# Fitting a minibinder to an acetyltransferase

The starting design, a 74-residue minibinder, rested three strands and a helix against an acetyltransferase.

Target: MKSQMNLGTKAYEQIEKIVPINQKLVQELNTGVHSGDEVRQTVSQIINEKIDPSTEIRLPFWTDFGRNLHIGKNVFINSGSMFTDMGGIYLGDNVLIGPNVTIASVNHRIDPEQRRHLDLKSVYIHDNAWIGSNVTVIPGVVIGENSIVGAGAVVTKNVPANTIVGGVPAQIIRTIKGEN

Starting binder: EVTWRLELTRVRIGSSKLIINARLIKTDENGDEESMIGTPKNLREEMKALLAEAFGEDSEEYKEYTALFDKYRQ

Here is the predicted structure of the unmutated complex.
């Protein structure tokens, strides 16, 4: 899903009201000692959706918006991951997210005269995908089910289902053998 | 002229979660689009504020779009 949002508009003003509320929750989450249930509860507030009890989130956990991040069942998100989710970020079931992963749905404009304005593109990480440590996923990328992104990769294009990619920019390494 | 439209799309997350995304789109006189993306649950009041400014709270458009938000508020 694609969107443009210009600073100084009513739409931008409405969205910006949410940001400080989210930042307070993120700071509260990442400070002190918390049980797994407390983490899920606070993240449920951040995204305004119930986090399934099977999902585990390690800290620190970062979002810049919160309200457009969607997390399925049995997801594992390791420490230090950052989601710029204003454009929409969708994590399917059984997704594994390695430490220090950045998933971005927000771009600034290529035109320097419009640089400060936003281009938003949704990111989809489908079921059973495994995102390695220190991966960056740029706005608009779709990662197909069961696929693996090697550690340190920068994913700039869609990854087909059942595929291993790696590198900067990420390239297909091989397919994951499956039946039928 | 400046026009507005609301697009609703279904997004399936895993086996058990269906999300109704809303995209409220403004098209200016030059054909350039701006939009707000989110779910009716999570961005209801923010989208309603835009619709009220665009159409007025007494308009048929406002009533129609906000009724859709009530239908999909989960």
């Amino acid at each position: 899903m694609k969107s443009q949002m210009n600073l100084g508009t009513k739409a931008y003003e409405q969205i910006e009201k949410i940001v400080p509320i989210n930042q307070k929750l993120v700071q509260e989450l990442n400070t002190g000692v918390h049980s797994g249930d407390e983490v899920r509860q606070t993240v449920s507030q951040i995204i305004n959706e119930k986090i399934d009890p099977s999902t585990e989130i390690r800290l620190p956990f970062w979002t810049d918006f919160g309200r457009n991040l969607h997390i399925g069942k049995n997801v594992f998100i390791n420490s230090g991951s950052m989601f710029t989710d204003m454009g929409g970020i969708y994590l399917g079931d059984n997704v594994l997210i390695g430490p220090n992963v950045t998933i971005a749905s927000v771009n600034h404009r290529i035109d320097p005269e419009q640089r400060r304005h936003l281009d938003l593109k949704s990111v989809y990480i489908h079921d059973n995908a495994w995102i390695g440590s220190n991966v960056t996923v740029i706005p608009g990328v779709v990662i197909g089910e069961n696929s693996i992104v090697g550690a340190g990769a920068v994913v700039t294009k869609n990854v087909p289902a059942n595929t291993i990619v790696g590198g900067v920019p990420a390239q297909i390494i091989r397919t994951i053998k499956g039946e039928n | 002229e400046v026009t507005w439209r609301l697009e609703l799309t279904r997004v399936r997350i895993g086996s058990s979660k269906l999300i109704i995304n809303a995209r409220l789109i403004k098209t200016d006189e030059n054909g350039d689009e701006e939009s707000m993306i989110g779910t009716p649950k999570n961005l209801r009041e923010e989208m309603k504020a835009l619709l009220a400014e665009a159409f007025g709270e007494d308009s048929e458009e406002y009533k129609e779009y906000t009724a859709l938000f009530d239908k999909y508020r989960q």

The binder's first two strands lay over target H70 and Y90, its third ran alongside target S3 and Q4, and its first helix reached from target N48 and R67 to the helical residues K10 through I18.

All structures and binding effects described here were computed, not measured. Each candidate was built on and compared with the template, the best design up to that point.

## Candidate 1: N21D/S35L/M36Y/I37F

Binder N21 hydrogen-bonded to target Y90, S35 to target S3 and Q4, while M36 contacted target A11 and I15, and I37 target M1, S3 and N68. Predicted affinity was far lower, with no reliable placement of the binder. Three neighboring changes may have overwhelmed the third strand.

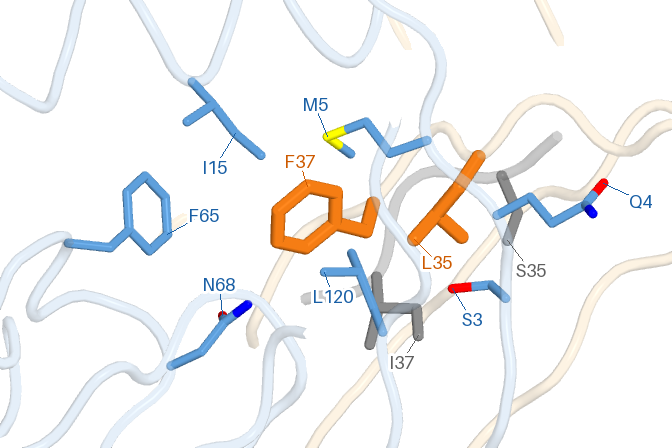
I37F and S35L near target S3, Q4 and N68, with old side chains gray, new ones orange and target residues blue. Dashes in these pictures mark polar contacts in a single prediction; a bond that most other predictions lack is treated as absent in the text.

## Candidate 2: E34Q/N42L/L50E/E53H

Binder N42 hydrogen-bonded to target I47, N48 and R67, and E34 to target N6; L50 and E53 leaned on target K10. The modelled interface deteriorated sharply, leaving the pose uncertain. Leucine cannot make asparagine's side-chain hydrogen bonds, one plausible cause among four substitutions.

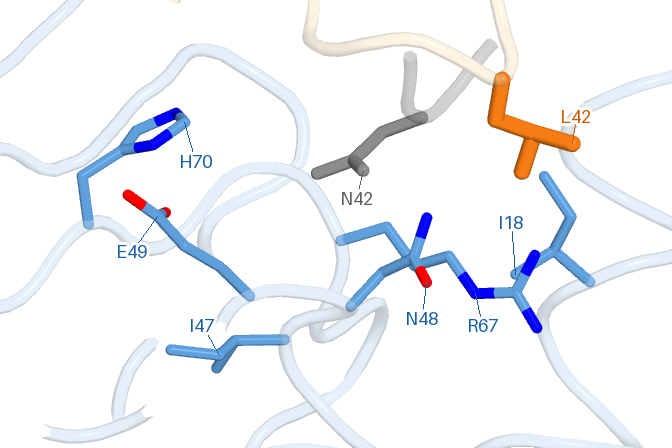
N42L beside target I47, N48 and R67.

## Candidate 3: R23K/I37P

Binder R23 and I37 both touched target M1, and hydrogen-bonded to target K2 and N68, respectively. A large predicted loss followed, with no dependable pose. Proline lacks a backbone NH and fits strands poorly, making it the likelier culprit.

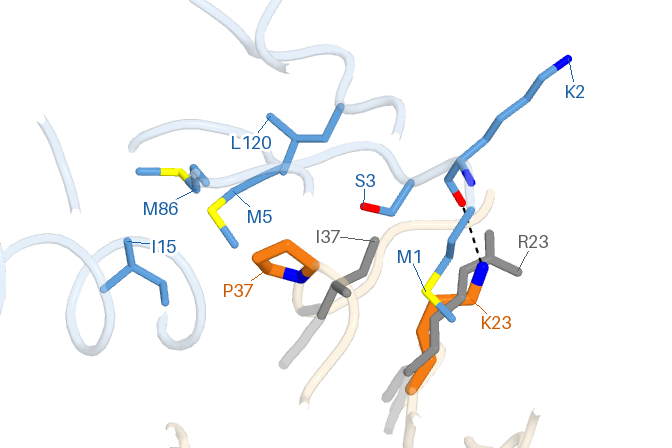
I37P and R23K near target M1, K2 and S3.

## Candidate 4: I13L/K17E/R23K/E34A

Binder K17 formed a salt bridge with target E49; I13 contacted target Y90, R23 target M1 and K2, and E34 target N6. The set was predicted to weaken binding greatly, and no clear pose emerged. Glutamate facing target E49 could have turned attraction into repulsion.

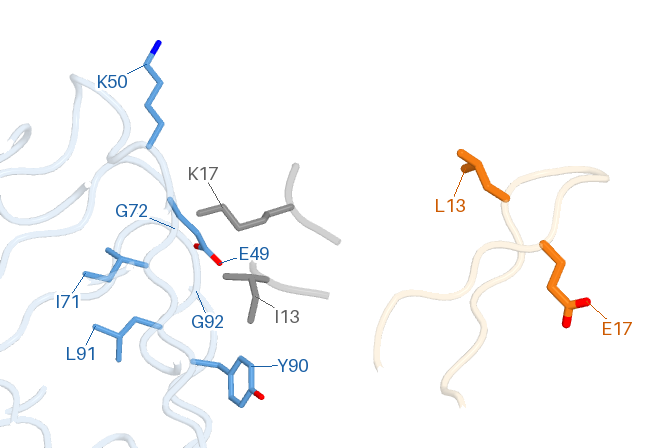
I13L and K17E, overlaid on the template's pose, near target E49 and Y90.

## Candidate 5: I19L/R23A

Binder I19 rested on target H70, while R23 bonded to the target K2 backbone. Predicted affinity was lower. L19 added target Y90 and binder E46 gained a salt bridge to target R67, but A23 lost the K2 hydrogen bond, which perhaps outweighed both.

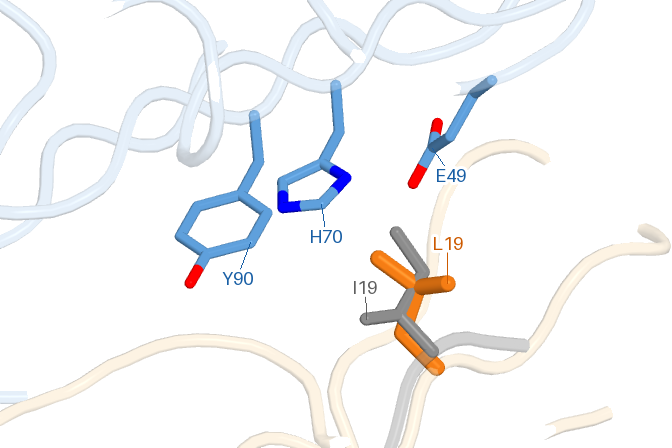
I19L among target E49, H70 and Y90.

## Candidate 6: K17I/A49V

Binder K17 engaged target E49 and the I71 backbone, and A49 touched target Q14. The pair was predicted to destabilize the complex severely, and the binder found no settled position. Isoleucine can replace neither of lysine's polar interactions, though valine may also have contributed.

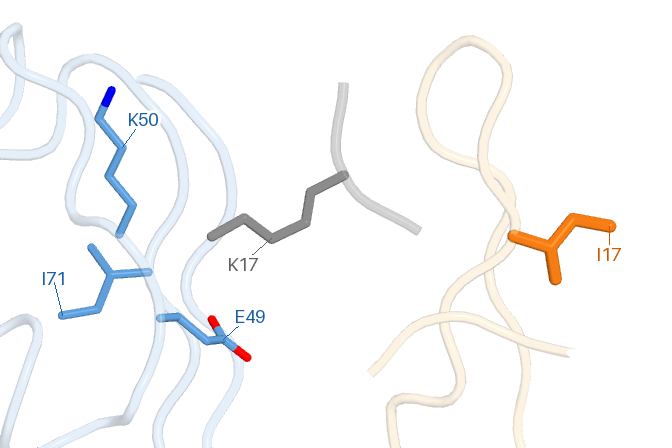
K17I, overlaid on the template's pose, beside target E49 and I71.

## Candidate 7: N21V/I37F

Binder N21 contacted target M1 and Y90; I37 lay against target M1 and S3. The modelled interface improved, and this became the template. V21 kept M1 but surrendered the Y90 hydrogen bond, while F37 retained its backbone bond to target N68 and reached target G87. Both substitutions plausibly suited the greasy surface around M1, and I37F alone seemed unlikely to explain candidate 1.

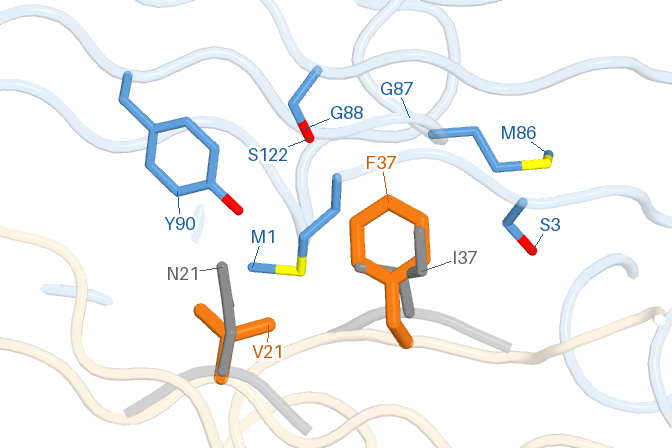
I37F and N21V around target M1, G87 and Y90.

## Candidate 8: G14S/L43D

Binder G14 skimmed target G92, D93 and D127, and L43 sat against target I15. Predicted affinity was much lower, without a trustworthy pose. The loop may have needed glycine's flexibility, or aspartate may have been costly beside a hydrophobic residue.

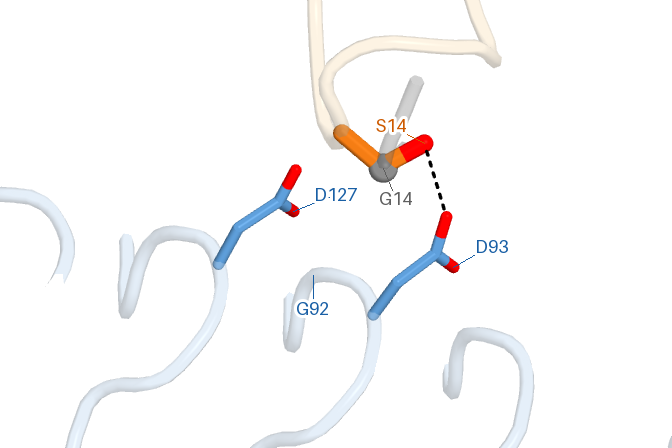
G14S near target G92, D93 and D127.

## Candidate 9: I19L/E46P

Binder I19 now touched target H70 and Y90, and E46 lay along target Q14 and I18. The result was a predicted gain, and both substitutions were kept. L19 held the same partners, P46 only grazed its own, and binder L43 left target I15, so the contacts did not explain the gain. It did point toward R23A as the liability in candidate 5.

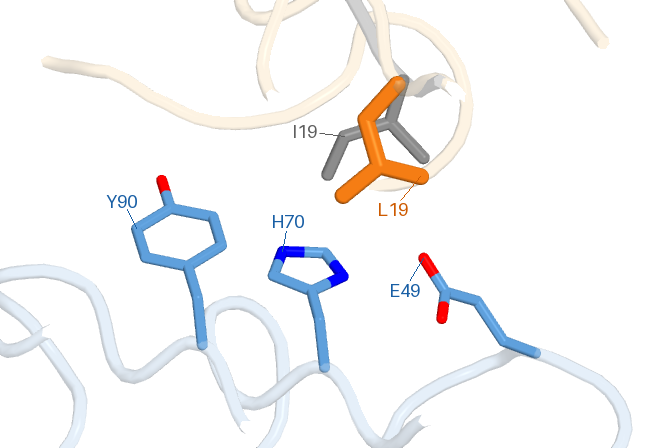
I19L against target H70 and Y90.

## Candidate 10: G14K/S16E/K17L/G38L

Binder S16 touched target K73 and K17 paired with target E49, while G14 brushed target D93 and G38 target N68. These substitutions were predicted to weaken binding drastically, leaving the pose unresolved. Losing the salt bridge was again suspect, as was crowding where the glycines had been.

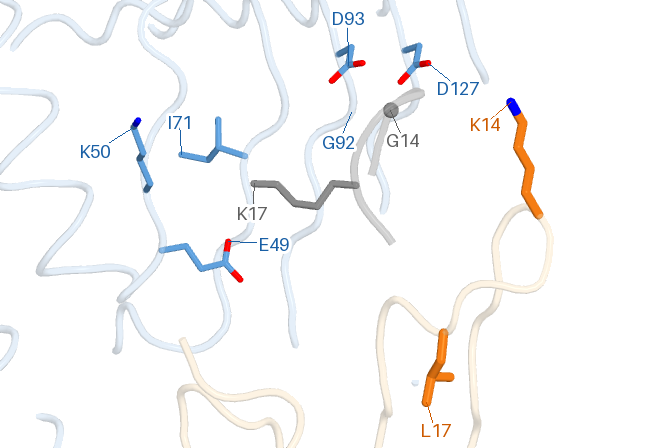
G14K and K17L, overlaid on the template's pose, near target E49 and D93.

## Candidate 11: I13F/F37W

Binder I13 contacted target H70 and Y90, and F37 target M1, S3 and G87. The modelled interface deteriorated. F13 added target L91, and W37 added target K2, L120 and a hydrogen bond to G87, yet binder S35 lost its backbone pairing with target Q4. The larger rings may have displaced the strand.

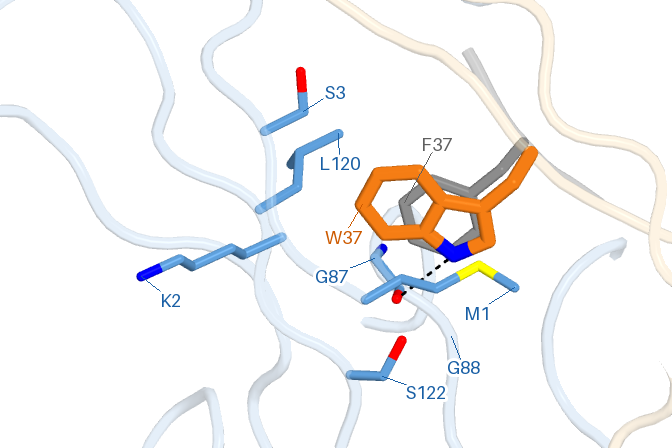
F37W among target M1, K2, G87 and L120.

## Candidate 12: E33A/N42D

Binder E33 scarcely reached target Q4, whereas N42 bonded to target I47, N48 and R67. The predicted loss was large. A33 remained marginal; D42 kept hydrogen bonds to N48 and R67 but lost those from its side chain to the I47 and R67 backbone. Aspartate lacks the amide NH2 that probably donated them.

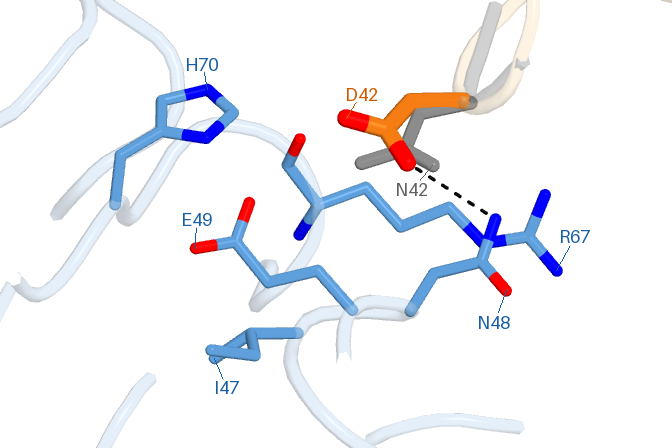
N42D beside target I47, N48 and R67.

## Candidate 13: M36Y/K41L

Binder M36 nestled against target A11 and I15, and K41 bonded to the target N48 backbone. The pair was predicted to destabilize the complex. Y36 left both partners, L41 lost its hydrogen bond, and bonds to target K2, S3 and N6 were rearranged or lost. Tyrosine probably fitted poorly into methionine's niche.

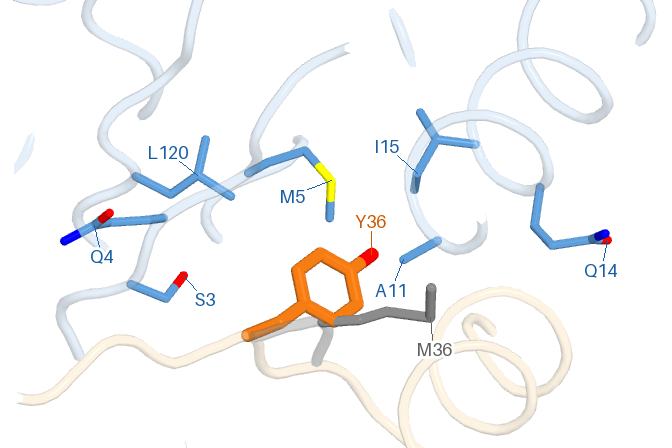
M36Y near target S3, Q4, A11 and I15.

## Candidate 14: M36I/K41N

The same binder residues changed again, M36 against target A11 and I15, and K41 at target N48. Predicted affinity was essentially unchanged, and the template stood. I36 contacted target M5 and I15, while N41 gave up the hydrogen bond. That bond thus looked dispensable, reinforcing the suspicion of tyrosine in candidate 13.

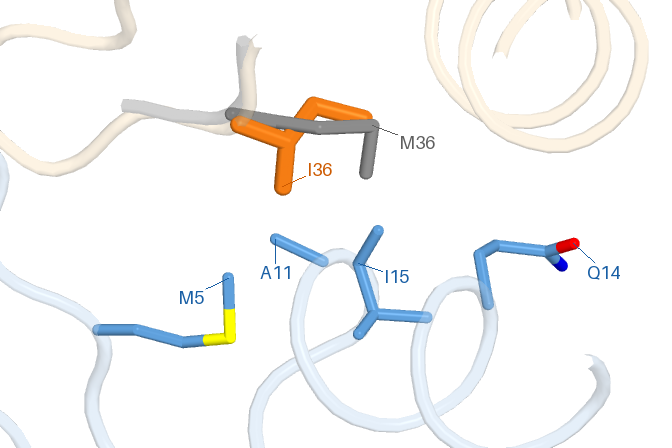
M36I beside target M5, A11 and I15.

## Candidate 15: K41Y/L50Y

Binder K41 bonded to target N48, and L50 covered target K10 and A11. These substitutions were predicted to weaken binding. Y41 hardly reached N48 and Y50 kept leucine's partners, but binder E34 and S35 lost hydrogen bonds to target N6 and S3. Added bulk may have shifted the binder.

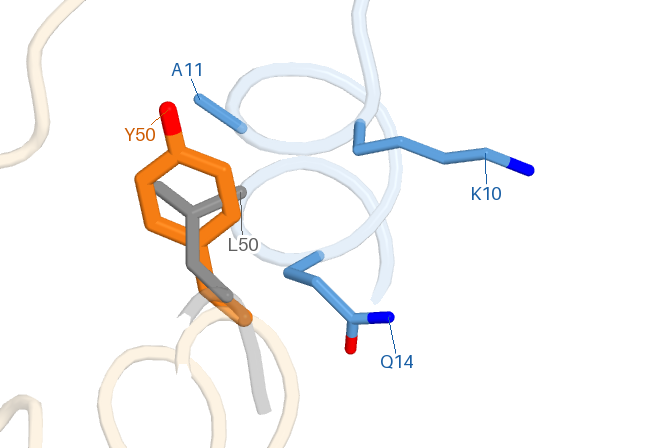
L50Y against target K10, A11 and Q14.

## Candidate 16: E1R/I13V/R23K/K26R

Binder I13 lay on target H70 and Y90, and R23 bonded to target K2; E1 and K26 had no lasting target contacts. Predicted affinity was higher, and all four were carried forward. V13 kept both partners, K23 preserved the hydrogen bond and added target M1, and R1 and R26 stayed clear. The M1 contact may have helped, though no substitution was tested alone.

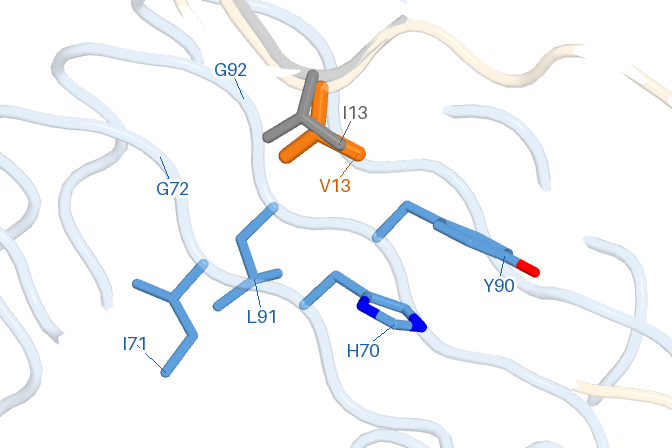
I13V near target H70 and Y90.

## Candidate 17: R44G/F69L

Binder R44 and F69, in the first and second helices, made no consistent contact with the target. The pair was predicted to stabilize the complex and joined the template. Neither new residue engaged the target, and binder A49 lost target Q14. The contacts offered no explanation; the effect may have arisen within the binder.

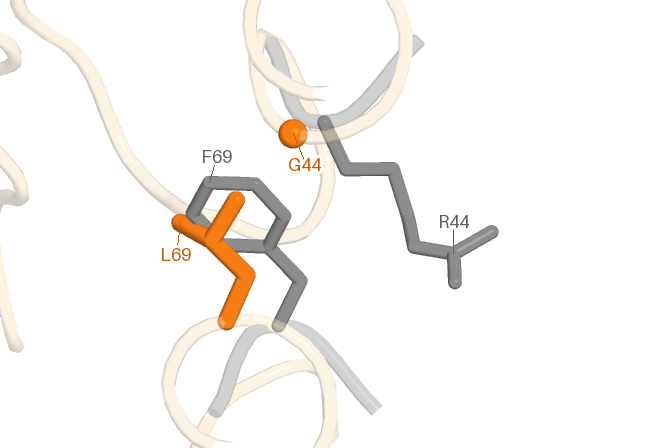
R44G and F69L, with no target residue close enough to draw.

## Candidate 18: S16Y/K41D

Binder S16 touched target K73, and K41 bonded to the target N48 backbone. The modelled interface deteriorated markedly. Y16 still touched K73, and D41 bonded to N48 through its own backbone. These contacts hardly explained the loss, though a new negative charge near target E49 might have been unfavorable.

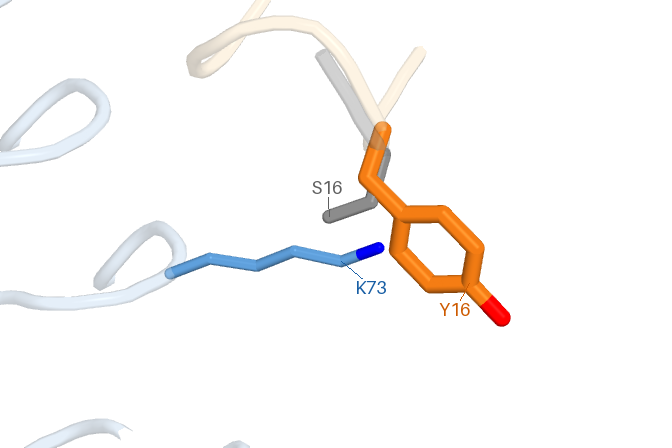
S16Y beside target K73.

## The final design and what the target favors

Candidate 17 was the best overall, carrying E1R/I13V/I19L/N21V/R23K/K26R/I37F/R44G/E46P/F69L. Its interface was confidently modelled, and its predicted affinity was far higher than the starting design's.

Final binder: RVTWRLELTRVRVGSSKLLIVAKLIRTDENGDEESMFGTPKNLGEPMKALLAEAFGEDSEEYKEYTALLDKYRQ

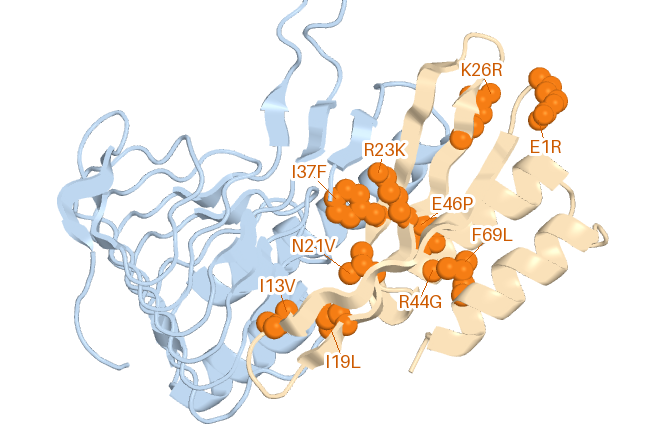
The whole final complex, with the target pale blue, the binder pale orange and side chains differing from the start as orange spheres.

Since substitutions came in groups, the preferences at individual positions remained inferences. The predictions favored precise polar partners: binder K17 for target E49 and I71, N42 for target I47, N48 and R67, and S35 pairing with target S3 and Q4. Binder position 23 appeared to need a long hydrogen-bond donor reaching the target K2 backbone.

Around these, the predictions favored moderately sized hydrophobic side chains: binder V13 and L19 on target H70 and Y90, V21 and F37 on target M1, methionine or isoleucine at 36 against target I15, and L50 over target K10 and A11.

Designs fared worse in the predictions when they replaced binder K17, N42 or the loop residue G14, put proline at 37 or aspartate at 41 or 43, or introduced larger rings at 13, 16, 36, 37, 41 or 50. Extra contacts were not enough when the third strand's hydrogen bonds were disturbed.